Student: What is the leucine in a helix at this site, just ahead of a valine and a serine? We are looking at large ribosomal subunit protein uL15 from Actinopteri, possibly a single domain of it, and a nanobody designed against it.

The target sequence is: MRHYHLKRNTLFCPTINLDKLWTLVSEQTRVNYSKKPDGPAPIIDVVRAGFFKVLGKGKLPKQPVIVKAKYFSRRAEEKIKGVGGACVLTA

The starting nanobody is: QVQLQESGGGLVQAGGSLRLSCAVSGSVYYIIRMDWYRQAPGKQRELVASLSRTSPPDYADSVKGRFTITRDNAKNTVYLQMNSLKPEDTAVYYCHALGLGDYYDGSLNDYWGQGTQVTVSS

Here is the predicted structure of the unmutated complex.
């Protein structure tokens, strides 16, 4: 089925869901940050990975993460904040 | 179709060095992360080194200070410089890439090479 690939609005706003967020870095990076609960949260800049918007499907590991994106869905923002993270808008 | 081709493996004495290469060819839109994994006989495949566009390089504790991952973005090629090799580094080394397969839907695909044998003799 190709009808959803033909919508031009989706061509200009690549999206990533929360369940894939940590795959943008290695598991070793996630583990390294989990060993430092009092240290700074890692930053994942989804724009550098080719995505503009973060959607809320899936579960995040229960560890803080700072996510940089052009857009966040309300559900994504709630879940990111729910694990102690933050949403940062990128111009 | 996407192909990952490892090269540079072989037999080396303990304390020696090798440089592995992994070239990505075929139709992939954008490579986000390139990694090296290894698998010794009877063991699970483990991450050795990772290089993502979103973070500095990261390494397994067992190879920190001895291995260096670098990338040639123009050629979509990643390298693993392995220094001070030990017999416990003996394994098949696999290249892995995470990439965007289709710009339109942002799908993520994992691509794997067939592996290259590294054998470190004492």
């Amino acid at each position: 089925m190709r009808h959803y690939h033909l919508k031009r609005n989706t061509l200009f706003c690549p999206t990533i869901n929360l369940d894939k967020l940590w795959t943008l870095v290695s598991e070793q990076t996630r583990v390294n940050y989990s060993k430092k609960p009092d240290g700074p949260a890692p930053i994942i800049d989804v724009v550098r990975a080719g995505f503009f918007k973060v959607l809320g499907k899936g579960k995040l590991p229960k560890q803080p993460v700072i996510v940089k994106a052009k857009y966040f869905s309300r559900r994504a923002e709630e879940k990111i904040k729910g694990v102690g993270g933050a949403c940062v808008l990128t111009a | 179709q996407v192909q990952l081709q490892e090269s540079g493996g072989g037999l080396v004495q303990a304390g020696g060095s090798l440089r592995l290469s992994c070239a990505v060819s075929g139709s992939v839109y954008y490579i986000i992360r390139m990694d090296w994994y290894r698998q010794a006989p009877g063991k699970q495949r483990e991450l050795v080194a990772s290089l993502s566009r979103t973070s500095p390089p990261d390494y397994a504790d067992s190879v920190k200070g001895r291995f260096t991952i670098t990338r040639d973005n123009a050629k979509n090629t990643v390298y693993l410089q392995m220094n001070s090799l030990k017999p416990e580094d003996t394994a098949v080394y696999y290249c892995h890439a995470l990439g965007l397969g289709d710009y339109y839907d942002g799908s993520l695909n994992d691509y794997w090479g067939q592996g290259t044998q590294v054998t470190v003799s004492s």

Tutor: That is the target's L24, whose side chain is branched and hydrophobic. Both chains are numbered sequentially, without antibody numbering. Nothing here is measured in a lab: every structure and effect comes from computational prediction.

Each mutant is compared with the parent sequence, the best nanobody so far, and replaces it only if predicted to bind better. The starting nanobody has no reliable placement on the target.

Student: What does Y104D/D105R do in the nanobody's CDR3?

Tutor: It is predicted to bind worse. It moves a negative charge and adds a positive one, but neither version docks convincingly, so contacts offer no explanation.

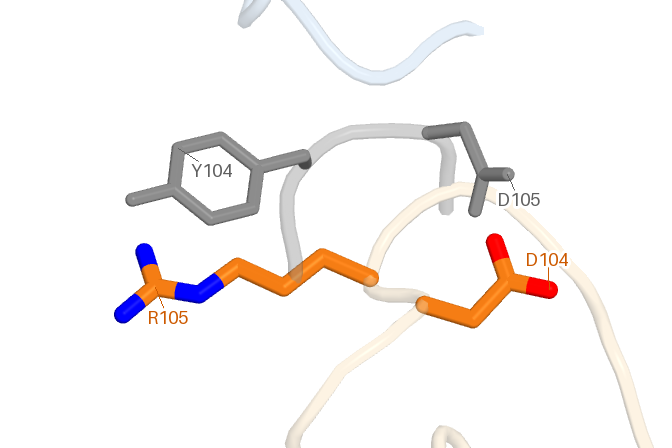
D105R and Y104D, with the old binder laid onto the new pose and no target residue near enough to draw; close-ups show old side chains gray, new ones orange and target residues blue. The close-ups each come from a single predicted structure, whose polar contacts are dashed; some don't hold up in repeat predictions, and the text doesn't count them.

Student: And S55L/Y104L?

Tutor: This mutant is a better predicted binder and becomes the parent sequence. A defined pose appears, with L55 in CDR2 against the target's V25 and P42, while L104 only grazes the target's Y4. Leucine plausibly suits that nonpolar patch better than serine, though the mutations are not separated.

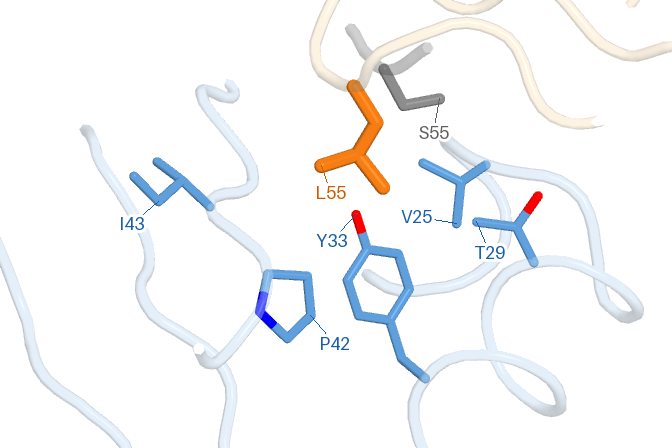
S55L near target V25, T29, Y33, P42 and I43.

Student: What about I32P in CDR1?

Tutor: It is computed to be favorable and is kept. Isoleucine lay against the target's L24 and F51, whereas proline rests on its A49. Proline restricts the backbone, so the gain may come from loop shape.

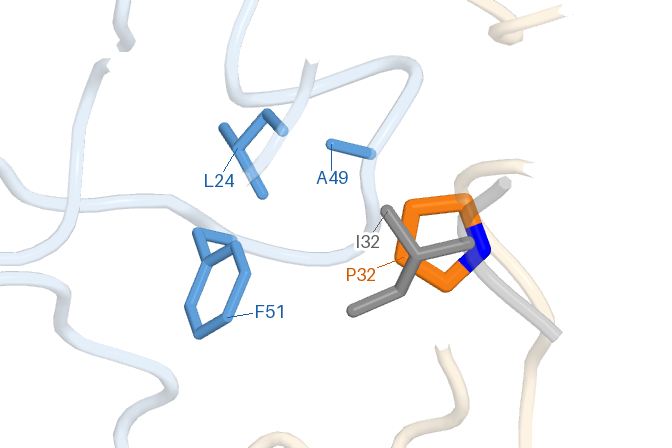
I32P with target L24, A49 and F51.

Student: How does T54V fare in CDR2?

Tutor: It is predicted to bind far better and joins the parent sequence. Threonine sat against the target's D45, while valine meets its I44. Replacing a hydroxyl with a methyl probably suits that hydrophobic neighbor.

Elsewhere, the nanobody's P32 reaches target L24, L55 reaches target Y33, and the Y59 backbone hydrogen-bonds to target Q28, although Y103 leaves target F12.

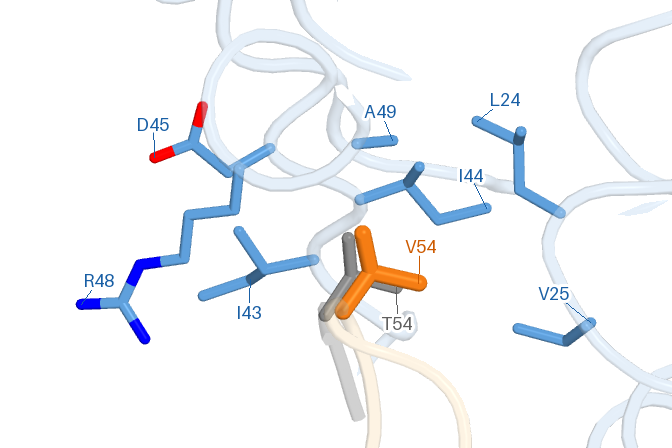
T54V among target L24, V25, I44, D45 and their neighbors.

Student: What comes of Y30S/L104D?

Tutor: The pair is predicted to boost binding, and both are carried forward. In CDR1, Y30 covered the target's R48, A49 and G50 and hydrogen-bonded to the R48 backbone. Serine bonds to the A49 backbone instead.

The nanobody's Y29 now meets target G50, and V54 meets target L24, perhaps because a smaller residue lets the loops settle. D104 brushes target F12, where leucine had no steady contact, and may share the credit.

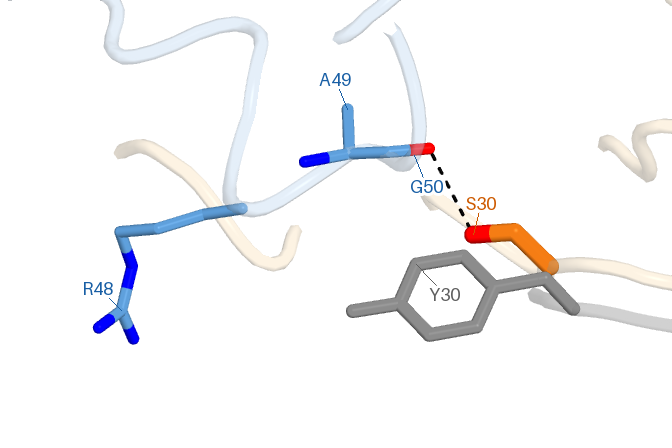
Y30S beside target R48, A49 and G50.

Student: And S50Y/D58G in CDR2?

Tutor: That is a far poorer predicted binder, with no dependable pose. The nanobody's D58 hydrogen-bonded to the target's Q28, T29 and N32, which glycine has no side chain to do. Tyrosine may also crowd target S26, which S50 only skimmed.

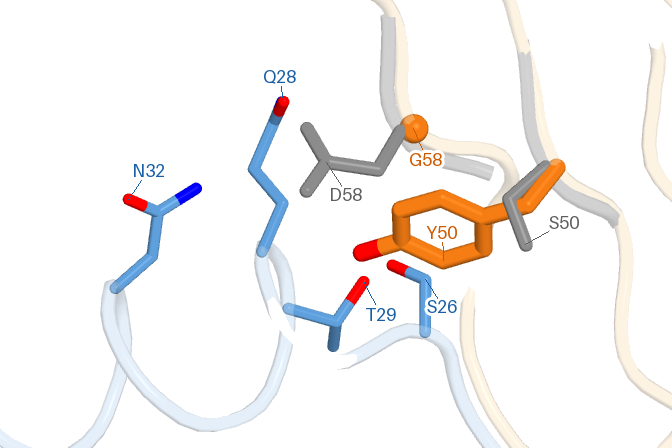
D58G and S50Y laid onto the earlier pose, near target S26, Q28, T29 and N32.

Student: What happens with P32N/L55E?

Tutor: Predicted binding is far worse, and the placement becomes uncertain. Proline lay against the target's L24 and A49, and leucine against its V25, Y33 and P42. Polar or charged replacements probably suit these largely nonpolar surfaces poorly, though either could be responsible.

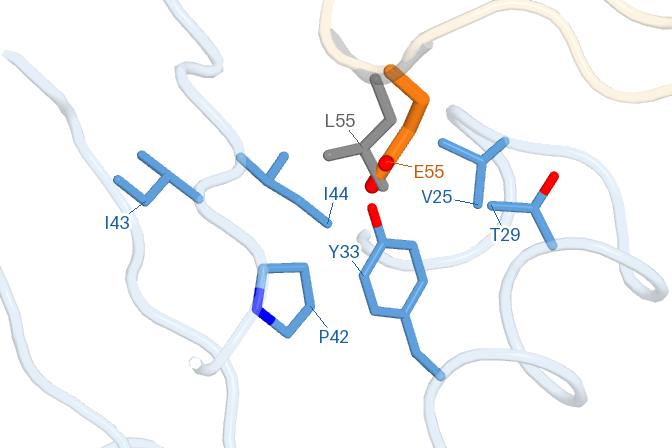
L55E laid onto the earlier pose, near target V25, Y33, P42 and their neighbors.

Student: How about S50F/R53V?

Tutor: It is computed to be highly unfavorable. F50 spreads over the target's L24, V25 and S26. V53 keeps a backbone hydrogen bond to target R48 and touches A49, but loses arginine's bond to the R48 backbone.

The nanobody's S52 and D58 gain hydrogen bonds, while its R33 comes off target V25 and S26, and its framework L47 off target Q28. The new ring may displace useful contacts.

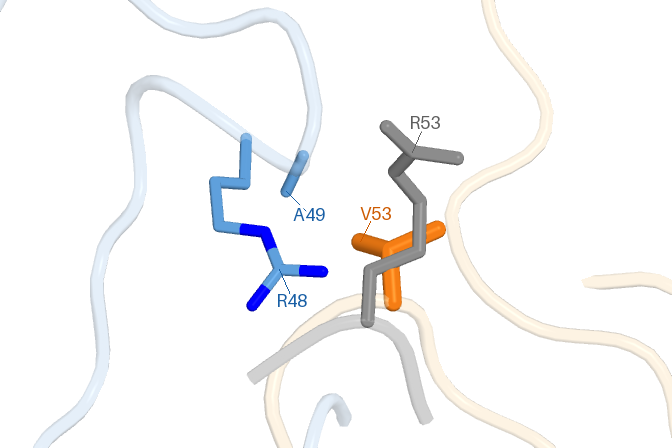
R53V with target R48 and A49.

Student: What does Y29L/V54A do?

Tutor: It is predicted to diminish binding sharply. L29 loses tyrosine's contacts with the target's F12 and G50. A54 only skims target I43, I44 and D45, where valine fitted against L24 and I44. Both replacements may be too small to fill their places.

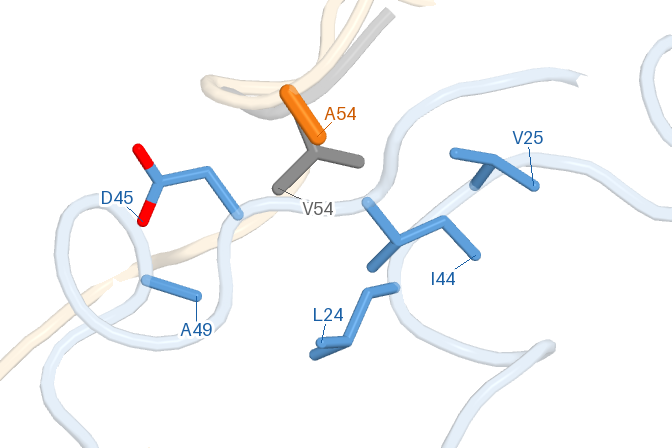
V54A among target L24, V25, I44, D45 and A49.

Student: And D105F in CDR3?

Tutor: The mutant is predicted to bind worse. Aspartate had no lasting contact, and phenylalanine gains one with the target's P14, so the contacts do not explain the decline.

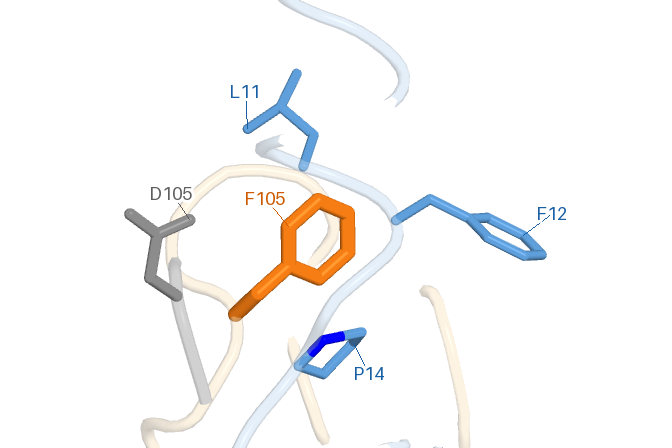
D105F near target L11, F12 and P14.

Student: What about R33K in CDR1?

Tutor: It is a poorer predicted binder. Arginine hydrogen-bonded to the target's T23 backbone and lay along L24, V25 and S26. Lysine bonds to the T23 and V25 backbones but rests only on V25. The nanobody's L47 and L55 also lose target Q28 and Y33, respectively. With charge unchanged, arginine's broad, flat tip seems to matter.

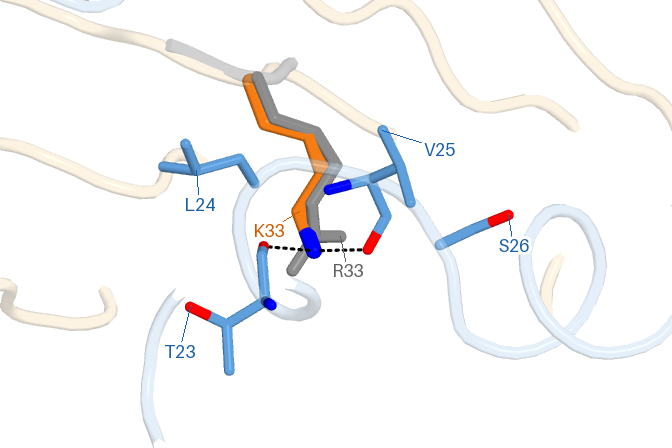
R33K alongside target T23, L24, V25 and S26.

Student: Where does Y29F/D102E land?

Tutor: Predicted binding is about the same, so the parent sequence stays. F29 keeps the target's G50 and trades F12 for P14, suggesting the tyrosine hydroxyl is dispensable. Neither acid at nanobody position 102 touches the target steadily.

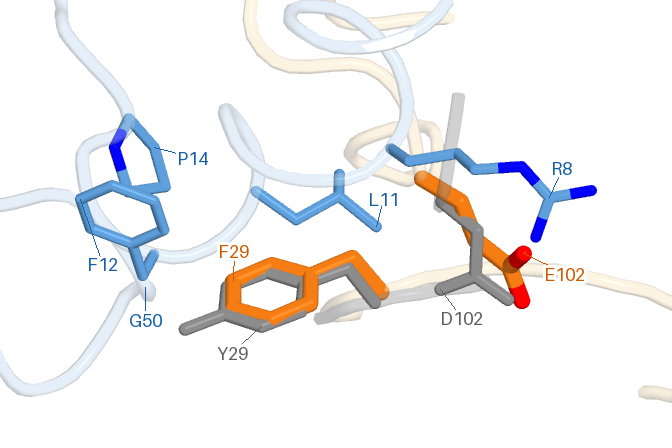
Y29F and D102E, with target F12, P14, G50 and their neighbors.

Student: And Y59D/L98V?

Tutor: This pair is computed to be unfavorable. D59 retains the backbone hydrogen bond to the target's Q28. In CDR3, the shorter V98 leaves target L24 and only grazes T23. The nanobody's S52 gains a bond to the target's L24 backbone, while D58 loses one to its T29 backbone. Reduced reach at 98 is a plausible but unisolated cause.

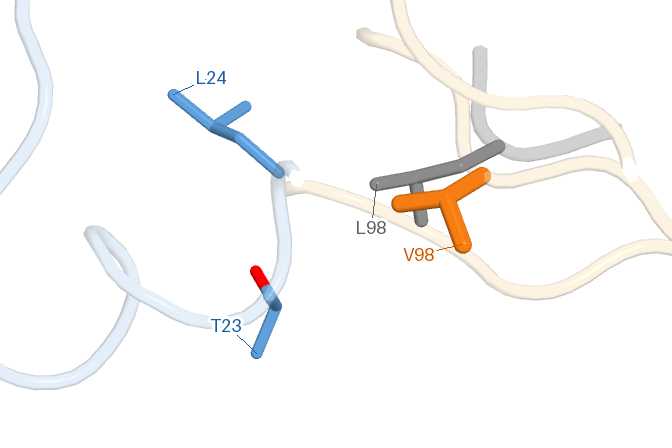
L98V near target T23 and L24.

Student: What is the effect of Y103N?

Tutor: It is computed to be roughly neutral and is not kept. Tyrosine brushed the target's Y4, and asparagine brushes its F12, so this CDR3 position appears peripheral.

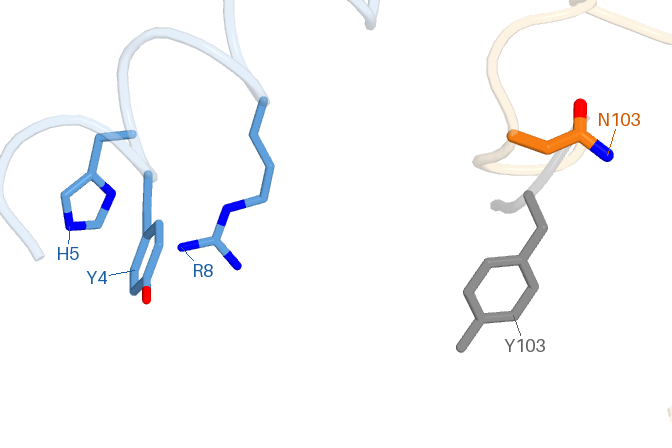
Y103N with target Y4, H5 and R8.

Student: How does D58Q turn out?

Tutor: It is predicted to bind far worse. Glutamine touches the target's T29 and still hydrogen-bonds to N32, but the bonds to Q28 and T29 disappear. The nanobody's V54 also loses target L24 and I44. This lone mutation suggests that the polar patch needs aspartate's short reach, its charge, or both.

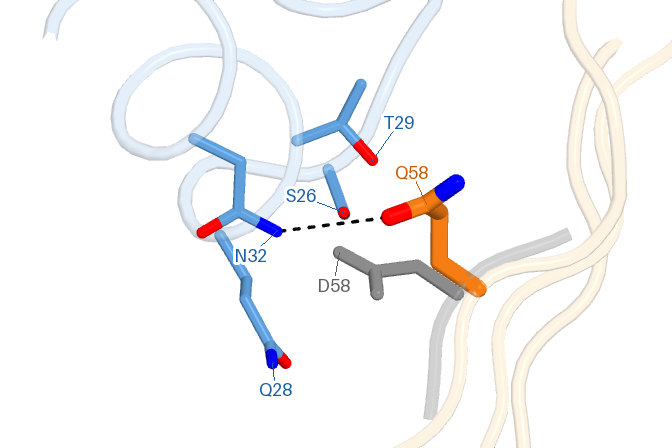
D58Q facing target S26, Q28, T29 and N32.

Student: And R33V/L55I?

Tutor: The pair is predicted to diminish binding greatly, leaving no trustworthy pose. Valine cannot reproduce arginine's side-chain bond to the target's T23 backbone. Isoleucine branches earlier than leucine and may fit target V25, Y33 and P42 differently, but its share is unknown.

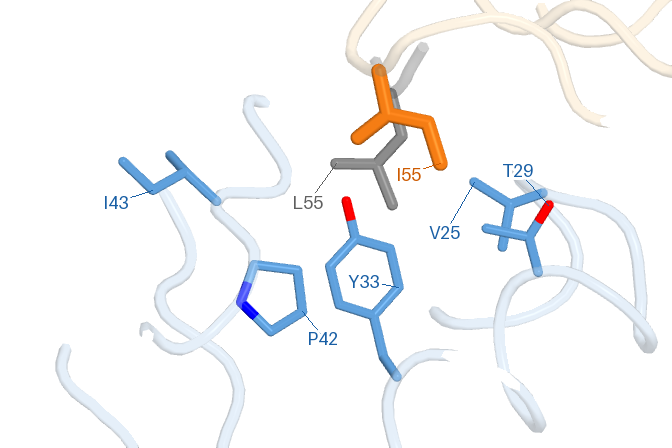
L55I laid onto the earlier pose, near target V25, Y33, P42 and their neighbors.

Student: What follows from P32A/P56G?

Tutor: It makes a much poorer predicted binder. A32 keeps the target's A49 but loses L24, and G56 gives up proline's faint contact with target Y33. The nanobody's L55 leaves target Y33 and P42, and D58 loses target N32, although S52 bonds to the target's L24 backbone. Removing the prolines may loosen both loops.

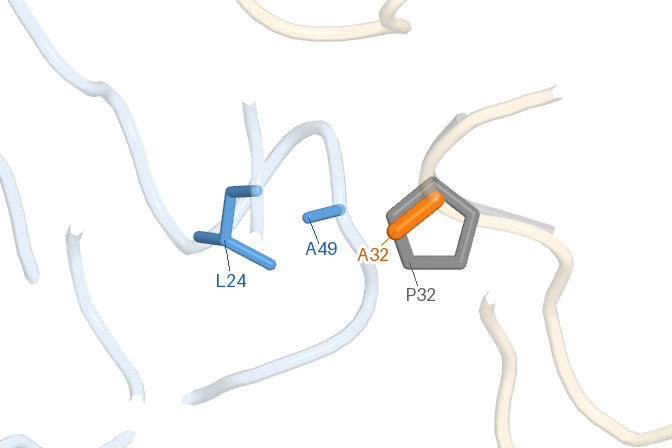
P32A with target L24 and A49.

Student: What about D58G/L108T?

Tutor: This is computed to be strongly unfavorable, and the docking becomes unreliable. Glycine removes the side chain that bonded to the target's Q28, T29 and N32. In CDR3, a small polar threonine replaces the leucine resting on target F51. Either loss could contribute.

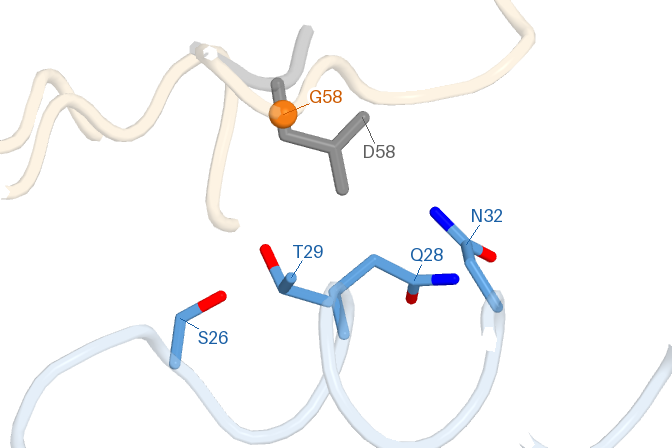
D58G near target S26, Q28, T29 and N32.

Student: And P56F in CDR2?

Tutor: It is predicted to bind worse. Like proline, phenylalanine only skims the target's Y33. However, the nanobody's L55 loses target Y33 and P42, D58 trades its bond to target N32 for S26, and S52 bonds to the target's L24 backbone. Proline probably helps by positioning its neighbors.

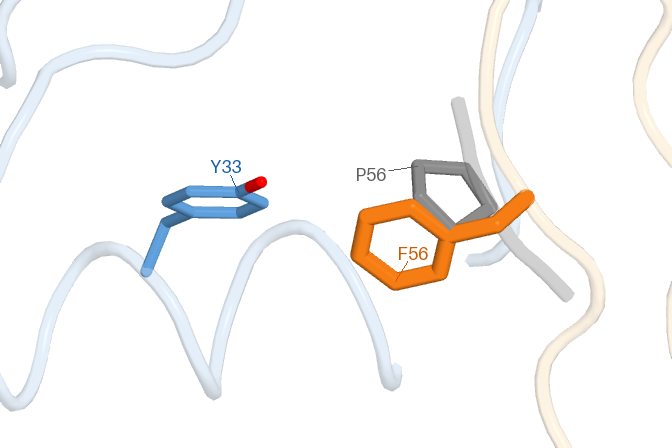
P56F beside target Y33.

Student: Which design comes out best?

Tutor: The one carrying Y30S/I32P/T54V/S55L/Y104D. It is predicted to bind far better than the starting nanobody, with a confidently modelled interface.

Its sequence is: QVQLQESGGGLVQAGGSLRLSCAVSGSVYSIPRMDWYRQAPGKQRELVASLSRVLPPDYADSVKGRFTITRDNAKNTVYLQMNSLKPEDTAVYYCHALGLGDYDDGSLNDYWGQGTQVTVSS

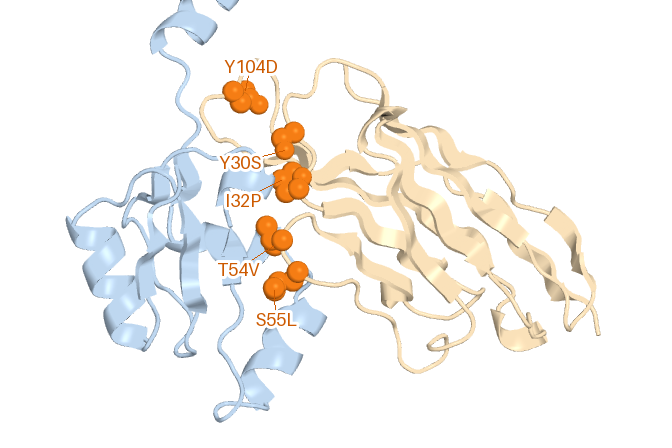
The final complex, with the target pale blue, the binder pale orange and side chains that differ from the start as orange spheres.

Student: So what does this target want from a binder?

Tutor: The predictions favor well-fitted nonpolar side chains around the target's L24, V25, Y33, P42 and I44, supplied by the nanobody's P32, V54, L55 and probably L98. They also favor aspartate at 58 for the target's Q28, T29 and N32, arginine at 33 along its T23 to S26 stretch, and proline at 56, apparently for loop shape.

With less direct evidence, they favor an aromatic ring at 29 and a small residue at 30 near target A49 and G50. The nanobody's R53 holds target R48, and its L100 and L108 cover target F51, though none is changed alone. Positions 102 and 103 look tolerant.

The predictions argue against lengthening D58, swapping R33 even for lysine, or putting phenylalanine at 56 or 105. From paired mutations, they also caution against large rings at 50, shrinking V54, and polar or charged residues at 32 and 55.